# An antibody Fv against a Bradyrhizobium ribonucleotide reductase

An arginine at the end of a strand marks this site on the Bradyrhizobium ribonucleoside-diphosphate reductase alpha chain, between a short loop and a neighbouring strand. All structures and binding outcomes here were computed, and none was tested experimentally.

Target (possibly a single domain): MTRQRLPNKRLSIAFSFECEGFRYRATASRFADGRLAEIFLDTDKLDTPLQQNAETAAVLVSLLLQHGVDVGTIRHSIRGPIAIAIDLAEAP

Starting Fv: VH: DVQLQESGPSLVKPSQTLSLTCSVTGDSSRVSTLSWIRKFPGNRLEYMGFVHGNEYAYYNPSLKSRISITRDTSKNQYYLDLNSVTTEDTATYYCANLVRGYWGQGTLVTVSA VL: DIVLTQSPATLSVTPGNSVSLSCRASQSVGSFLHWYQQKSHESPRLLIKYASTLESGIPSRFSGSGSGTDFTLSINSVETEDFGMYFCQQTNDDTVTFGGGTKLEIK

Here is the predicted structure of the unmutated complex.
């Protein structure tokens, strides 16, 4: 099992959205070849199950991306705020 | 089902800006990231950088002070600008989507006085 | 930058025979090594991604193996349309780099 190396100096973009009445903040970065590499996902509701779920989903998606899993495959398999974050990060 | 095509001048004078266009046709929804790669005489390939349609850009550190990669969403076109060129910038320039493995045919640019 | 060294530089083969092309990385790229074919006057064509995954539409006579620093592209029973240049590419570093290529030519 191999994990793709993120560039030492990389840009990230930050964005916000609402999903089911809650505000989320996301940060996304990419590998040097342009593939989505990492998403962070947070809420206004620190120390809640909502925040824990957002963090866990983002970590799991990021690990999949860093192990070479196609973002389209991931997107097809998931729902909720993390899916919205992926859509916004991948919008042309 | 996706086609990439480079266009622009084939001859540029030293110290000027090299400007190229990549046109995306076919199912352009599959091309959200556009990269530029160049092939020097002698077949050495150099990755130049990419842009994602949200104006997220990455540039090879070796070119960072001279390069700009941009997009015009209304025309489904991407642009390469390389400033202050020298004869060492003579190469065949390709646009590509490296995530999907799509490449253009390439365009030869000669930098000569 | 990670240097990719391809060998041999030129490989002569009679159609019907099998060949292996080598790509060696100066430091580990994990499995993030990809193979391209480029014929004269054509665009590069992705063959193998992530060391061993055959790209859709590529004939099954192509296969890839390896991880870390040593990678191999194999062509079983070379056909006349297979002649041309082959490049490896790594995507596991601060930038993308390419090998110098192997020219596959008819013997």
């Amino acid at each position: 099992m191999t994990r793709q190396r993120l560039p030492n100096k990389r840009l990230s973009i930050a964005f916000s959205f609402e999903c089911e009445g809650f505000r989320y903040r996301a940060t996304a970065s990419r590998f040097a070849d342009g593939r989505l590499a990492e998403i962070f996902l947070d809420t206004d509701k620190l120390d809640t199950p909502l925040q824990q779920n957002a963090e866990t989903a983002a970590v799991l998606v990021s690990l999949l991306l860093q192990h070479g899993v196609d973002v389209g495959t991931i997107r097809h398999s998931i729902r909720g705020p993390i899916a919205i974050a992926i859509d916004l990060a991948e919008a042309p | 089902d996706v086609q990439l095509q480079e266009s622009g001048p084939s001859l540029v004078k030293p110290s000027q800006t090299l400007s190229l266009t990549c046109s995306v046709t076919g199912d352009s929804s599959r091309v959200s990231t556009l990269s530029w790669i160049r092939k020097f005489p002698g077949n050495r390939l150099e990755y130049m950088g990419f842009v994602h349609g949200n104006e997220y850009a990455y540039y090879n550190p070796s070119l960072k002070s001279r390069i700009s990669i941009t997009r015009d969403t209304s025309k489904n076109q991407y642009y390469l600008d390389l400033n202050s060129v020298t004869t060492e910038d003579t190469a065949t320039y390709y646009c590509a989507n490296l995530v999907r493995g799509y490449w253009g045919q390439g365009t030869l640019v000669t930098v000569s006085a | 930058d990670i240097v990719l060294t391809q060998s041999p530089a030129t490989l002569s083969v009679t159609p019907g025979n099998s060949v292996s092309l080598s790509c060696r990385a100066s430091q580990s790229v994990g499995s993030f090594l990809h193979w391209y074919q480029q014929k004269s006057h054509e665009s590069p064509r992705l063959l193998i991604k992530y060391a061993s995954t055959l790209e859709s539409g590529i004939p099954s006579r192509f296969s890839g193996s390896g991880s870390g620093t040593d990678f191999t592209l194999s062509i079983n029973s070379v056909e006349t349309e297979d002649f041309g240049m082959y490049f490896c590419q790594q995507t596991n570093d601060d930038t993308v780099t390419f090998g110098g290529g192997t020219k596959l030519e008819i013997k």

That arginine is R30. Target residues carry no prefix, while H: and L: mark the antibody's heavy and light chains, each numbered sequentially.

## The central loop and N-terminal tail

Round 1 changed T to Y at position H:33, S to N at L:31 and F to E at L:32. Predicted binding moved sharply downward. H:T33 (CDR-H1) had rested against G34, while the CDR-L1 pair held the tail from T2 to Q4. No reliable complex emerged; tyrosine may have crowded the loop, or glutamate removed useful nonpolar surface.

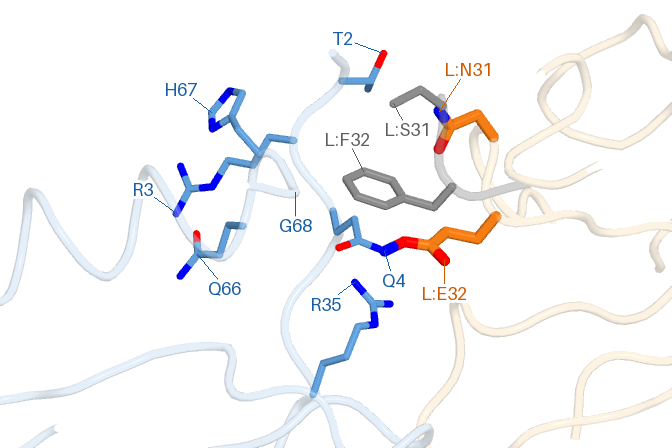
F to E at L:32 and S to N at L:31 near T2, R3 and Q4, with old side chains gray, new ones orange and target residues blue. Each close-up shows one of several predicted models, with close polar atoms joined by dashes; the text counts only contacts that most of the models share.

Round 2 tried N to L at H:54, L to I at H:98 and D to F at L:94. Modelled binding was greatly reduced, with no dependable docking. The heavy-chain pair had made little contact, but L:D94 (CDR-L3) had hydrogen-bonded to the N8 backbone, which a phenyl ring cannot do.

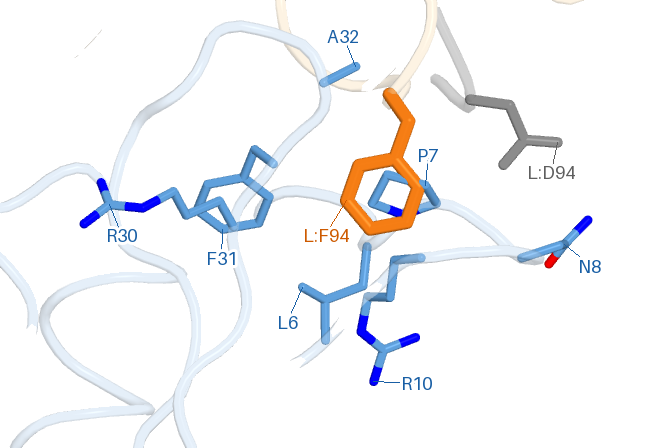
D to F at L:94, overlaid on the earlier pose near P7 and N8.

## CDR-H2 and its surroundings

Round 3 changed H to Y at H:52, E to R at H:55 and Y to L at H:56. The model predicted a tighter partner, and this became the current lead. Histidine had hydrogen-bonded to R30; tyrosine lay against R30 and I13 and reached the backbone of L88, A89 and A91. H:R55 newly touched I13, H:L56 kept L11 but surrendered the old tyrosine's hydrogen bonds, and H:S32 gained a bond to E90. Reaching the C-terminal helix plausibly helped, though no mutation was isolated.

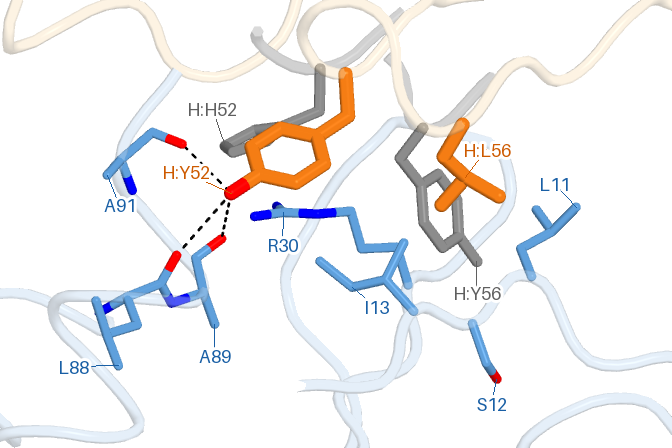
H to Y at H:52 and Y to L at H:56 beside L11, R30, L88 and A89.

Round 4 tested L to I at H:56, Y to R at H:58 and L to G at H:98. In silico it looked like a major downgrade, without a trustworthy pose. H:L56 and H:Y58 had both covered L11, and H:L98 had grazed D33. Altered branching and a new charge may have spoiled the nonpolar fit around L11.

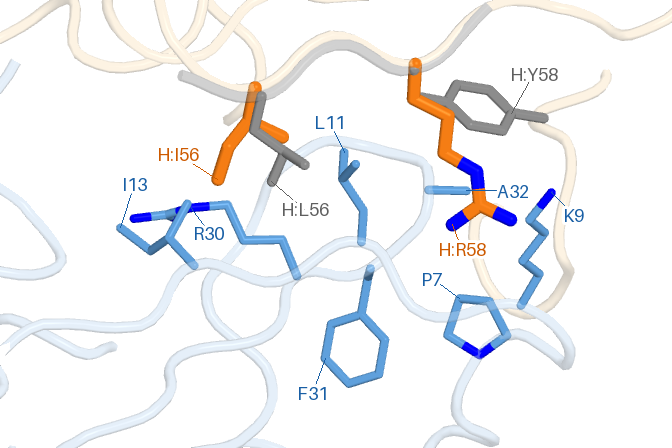
L to I at H:56 and Y to R at H:58 near L11 and A32.

Round 5 combined F to D at H:50, Y to M at H:52 and D to V at L:94. Its predicted binding fell far short of the current lead, and its placement was uncertain. H:F50 had spanned L11, R30 and A32 through G34, where aspartate risked repelling D33. Methionine lacked tyrosine's hydroxyl, while L:D94 had by then made only slight contact.

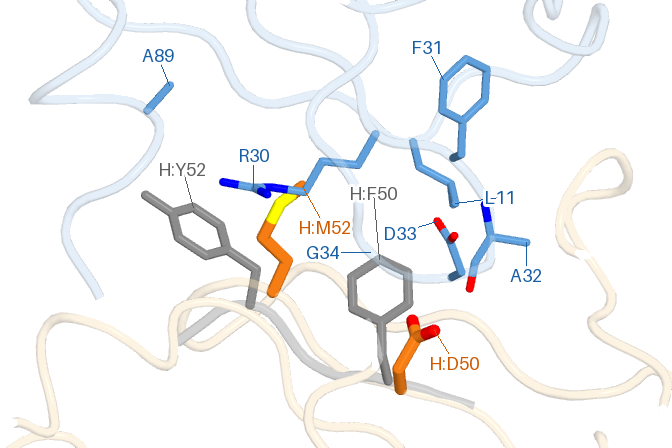
Y to M at H:52 and F to D at H:50, overlaid on the earlier pose near R30, D33 and A89.

Round 6 changed R to Y at H:55, S to F at L:31 and D to N at L:93. This produced much looser computed binding. H:Y55 still met I13, and L:N93 gained a bond to the R5 backbone. However, L:F31 lost the backbone bond to T2, and the H:F50 contact with L11 and H:Y52 contact with A91 disappeared. These losses may have outweighed the gain.

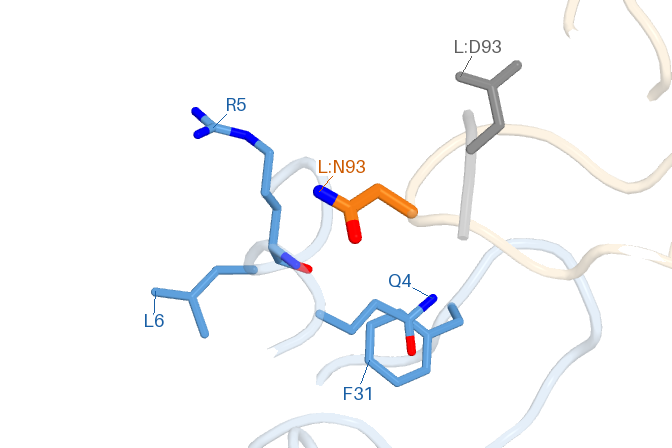
D to N at L:93 near Q4 and R5, with the old binder overlaid on the new pose.

## The C-terminal helix and the flanking loops

Round 7 tried S to N at H:32, Y to H at L:50 and D to K at L:94. Per the model, binding dropped steeply, leaving no credible complex. H:S32 had bonded to the E90 backbone, L:Y50 (CDR-L2) had contacted M1 and G68, and L:D94 had brushed P7. Asparagine may have been too long for serine's spot, and lysine unwelcome beside the basic tail.

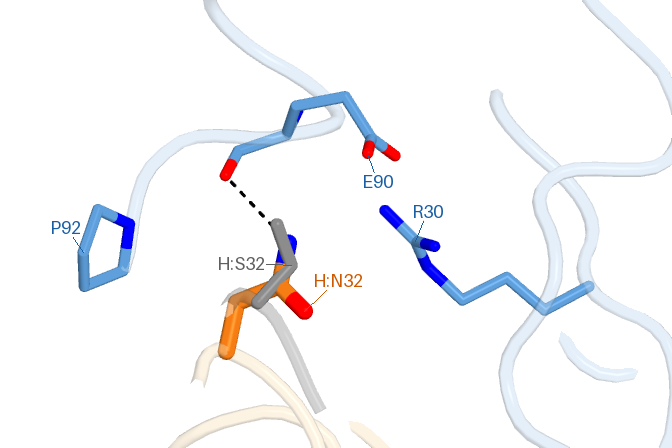
S to N at H:32 beside E90 and P92.

Round 8 changed F to L at H:50, Y to F at H:52 and F to K at L:32. Predicted binding was heavily reduced, and no pose was convincing. Leucine offered the central loop less surface, phenylalanine lacked the hydroxyl that had reached the helix, and lysine put positive charge where a ring had met R3 and R35. Any could have mattered.

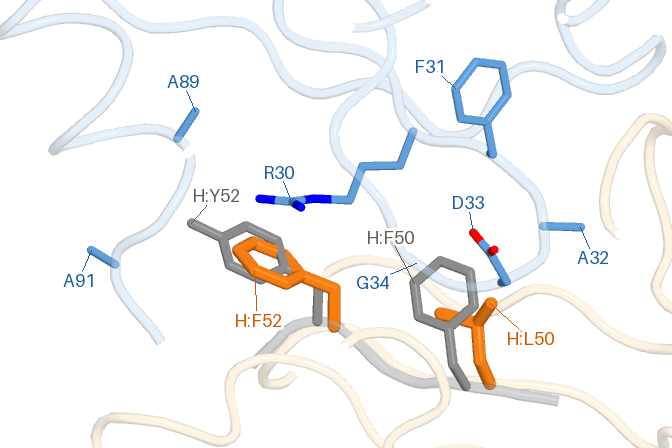
Y to F at H:52 and F to L at H:50 near R30, A32 and A89.

Round 9 combined Y to D at H:52, F to N at L:32 and T to D at L:91. The model expected a far looser partner and could not place it reliably. Both rings lost their broad contact surfaces. L:T91 (CDR-L3) had bonded to Q4 and R35 while touching D33, so an acid there risked repulsion.

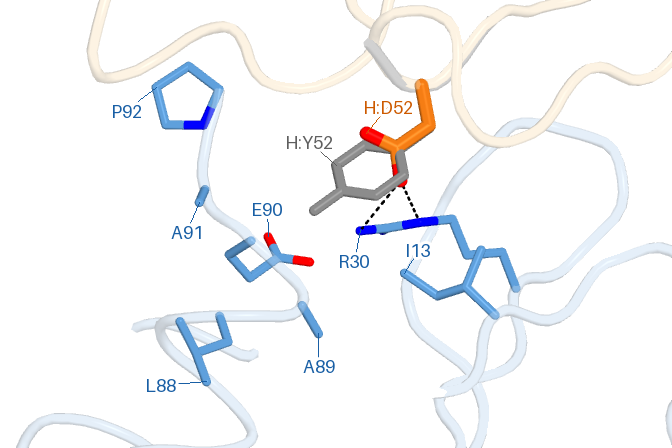
Y to D at H:52 near I13, R30 and A89.

Round 10 changed only G to P at H:101, in CDR-H3. Computationally it looked like an upgrade, and it became the current lead. Neither residue touched the target consistently, so contacts did not explain this; proline may have stiffened the loop.

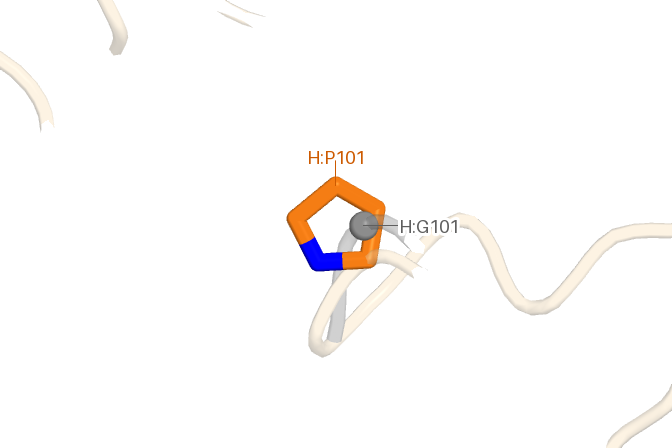
G to P at H:101, with no target residue close enough to draw.

Round 11 tested Y to I at H:52, G to Q at L:30 and D to T at L:93. Modelled binding badly underperformed the current lead, with no settled docking. The light-chain residues had only skimmed T2, Q4 and A32. Isoleucine's inability to reproduce tyrosine's bonds to the helix seemed the likelier cause.

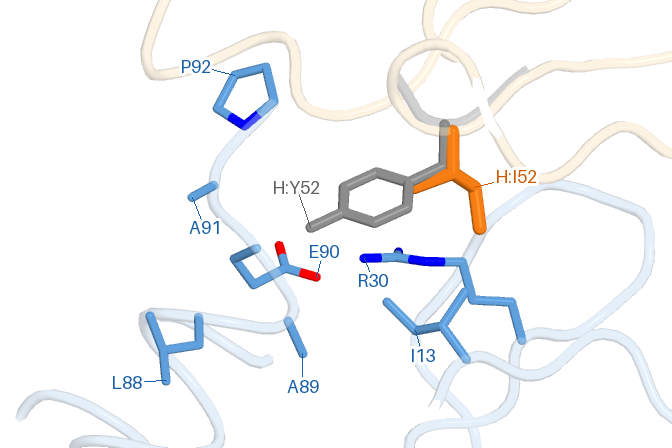
Y to I at H:52, overlaid on the earlier pose near R30, L88 and A91.

## The light-chain loops and their heavy-chain neighbours

Round 12 changed R to E at H:55, S to D at L:31 and N to S at L:92. Predicted binding was looser. H:E55 scarcely reached I13, L:D31 bonded to T2 through its side chain instead of its backbone, and L:92 stayed marginal. H:Y52 traded A91 for E90 and P92, suggesting a disturbed fit at the helix.

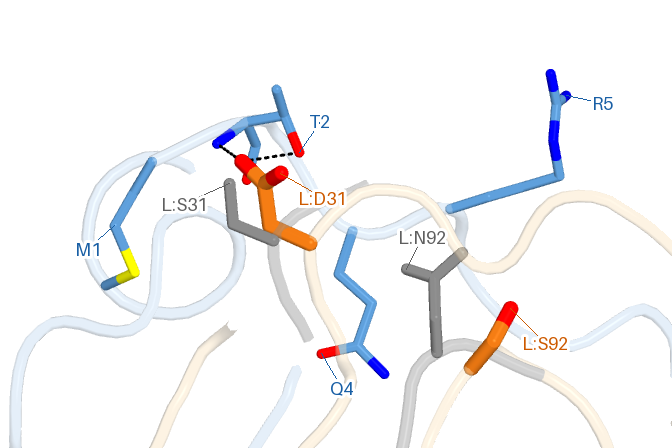
S to D at L:31 and N to S at L:92 near T2, Q4 and R5.

Round 13 tried F to N at H:50, D to E at L:93 and T to Y at L:95. Computed binding moved far downward. The CDR-L3 pair remained peripheral, but asparagine only grazed the loop that phenylalanine had covered. Although H:Y58 gained P7 and R30, the H:S32 bonds to E90 and the H:Y52 bond to L88 vanished, suggesting that the ring had also helped position its neighbours.

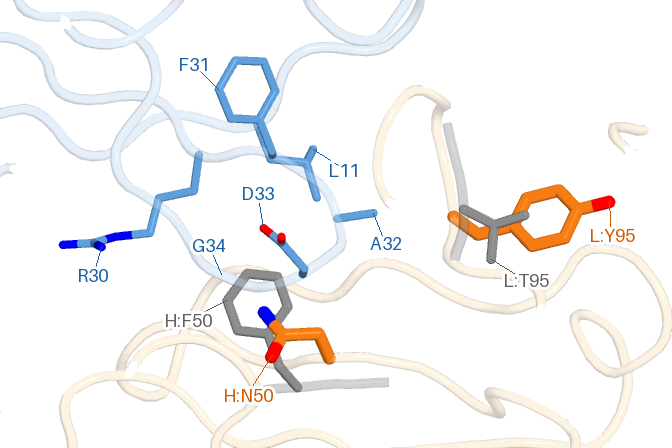
F to N at H:50 and T to Y at L:95 near R30, A32 and D33.

Round 14 changed only F to L at L:32. Predicted binding was reduced. Leucine left Q4 and R35 for the target's F31, and the pose shifted, separating H:T33 from G34 and H:Y47 from A32. Being hydrophobic was apparently not enough here.

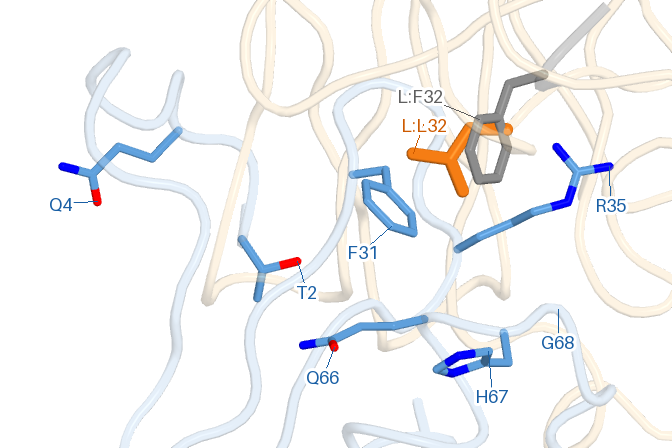
F to L at L:32 near Q4, F31 and R35.

Round 15 combined S to V at H:28, F to V at L:32 and D to G at L:93. The model predicted a tighter partner, making this the current lead. H:V28 (CDR-H1) lost a faint contact with P92, while L:V32 kept Q4 but released R35. L:G93 formed a backbone-to-backbone bond with R5, perhaps through glycine's flexibility. L:S31 bonded more extensively to T2, although L:T91 let go of R35. The credit could not be divided.

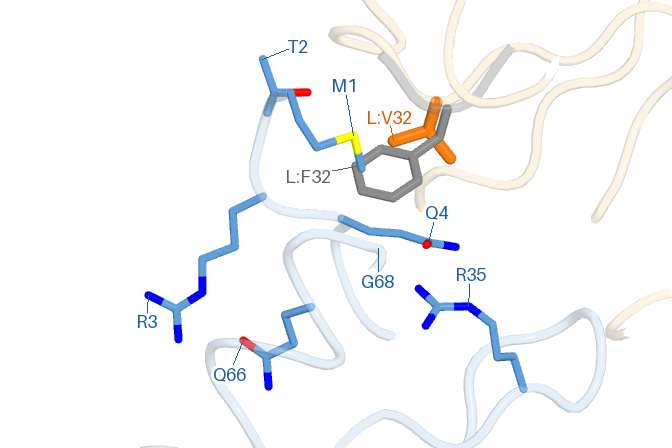
F to V at L:32 near T2, Q4 and R35.

## The assembled interface

The best design carried the mutations of rounds 3, 10 and 15, and its predicted binding far exceeded that of the starting Fv.

Final Fv: VH: DVQLQESGPSLVKPSQTLSLTCSVTGDVSRVSTLSWIRKFPGNRLEYMGFVYGNRLAYYNPSLKSRISITRDTSKNQYYLDLNSVTTEDTATYYCANLVRPYWGQGTLVTVSA VL: DIVLTQSPATLSVTPGNSVSLSCRASQSVGSVLHWYQQKSHESPRLLIKYASTLESGIPSRFSGSGSGTDFTLSINSVETEDFGMYFCQQTNGDTVTFGGGTKLEIK

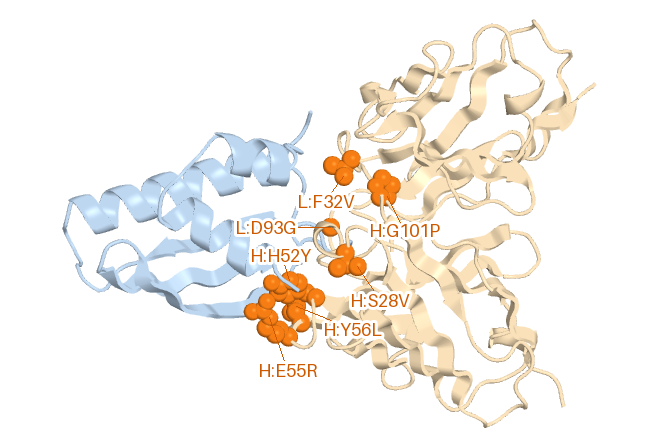
The final complex, with the target pale blue, the binder pale orange and changed side chains as orange spheres.

The predictions favored an aromatic core: H:F50 across L11, R30 and the A32 loop, and H:Y52 bonding to the backbone of L88, A89 and A91. Around it they favored a small hydroxyl at H:32 for E90, and H:R55, H:L56 and H:Y58 covering I13 and L11. Along the tail, they favored small hydrogen-bonding residues at L:31 and L:91, and valine at L:32 together with glycine at L:93. Proline at H:101 helped without direct contact.

They argued against replacing either core ring, putting leucine at L:32, or adding charge at H:50, H:52, L:32 or L:91. Apart from the proline and that leucine, these preferences rested on grouped mutations and remained inferences.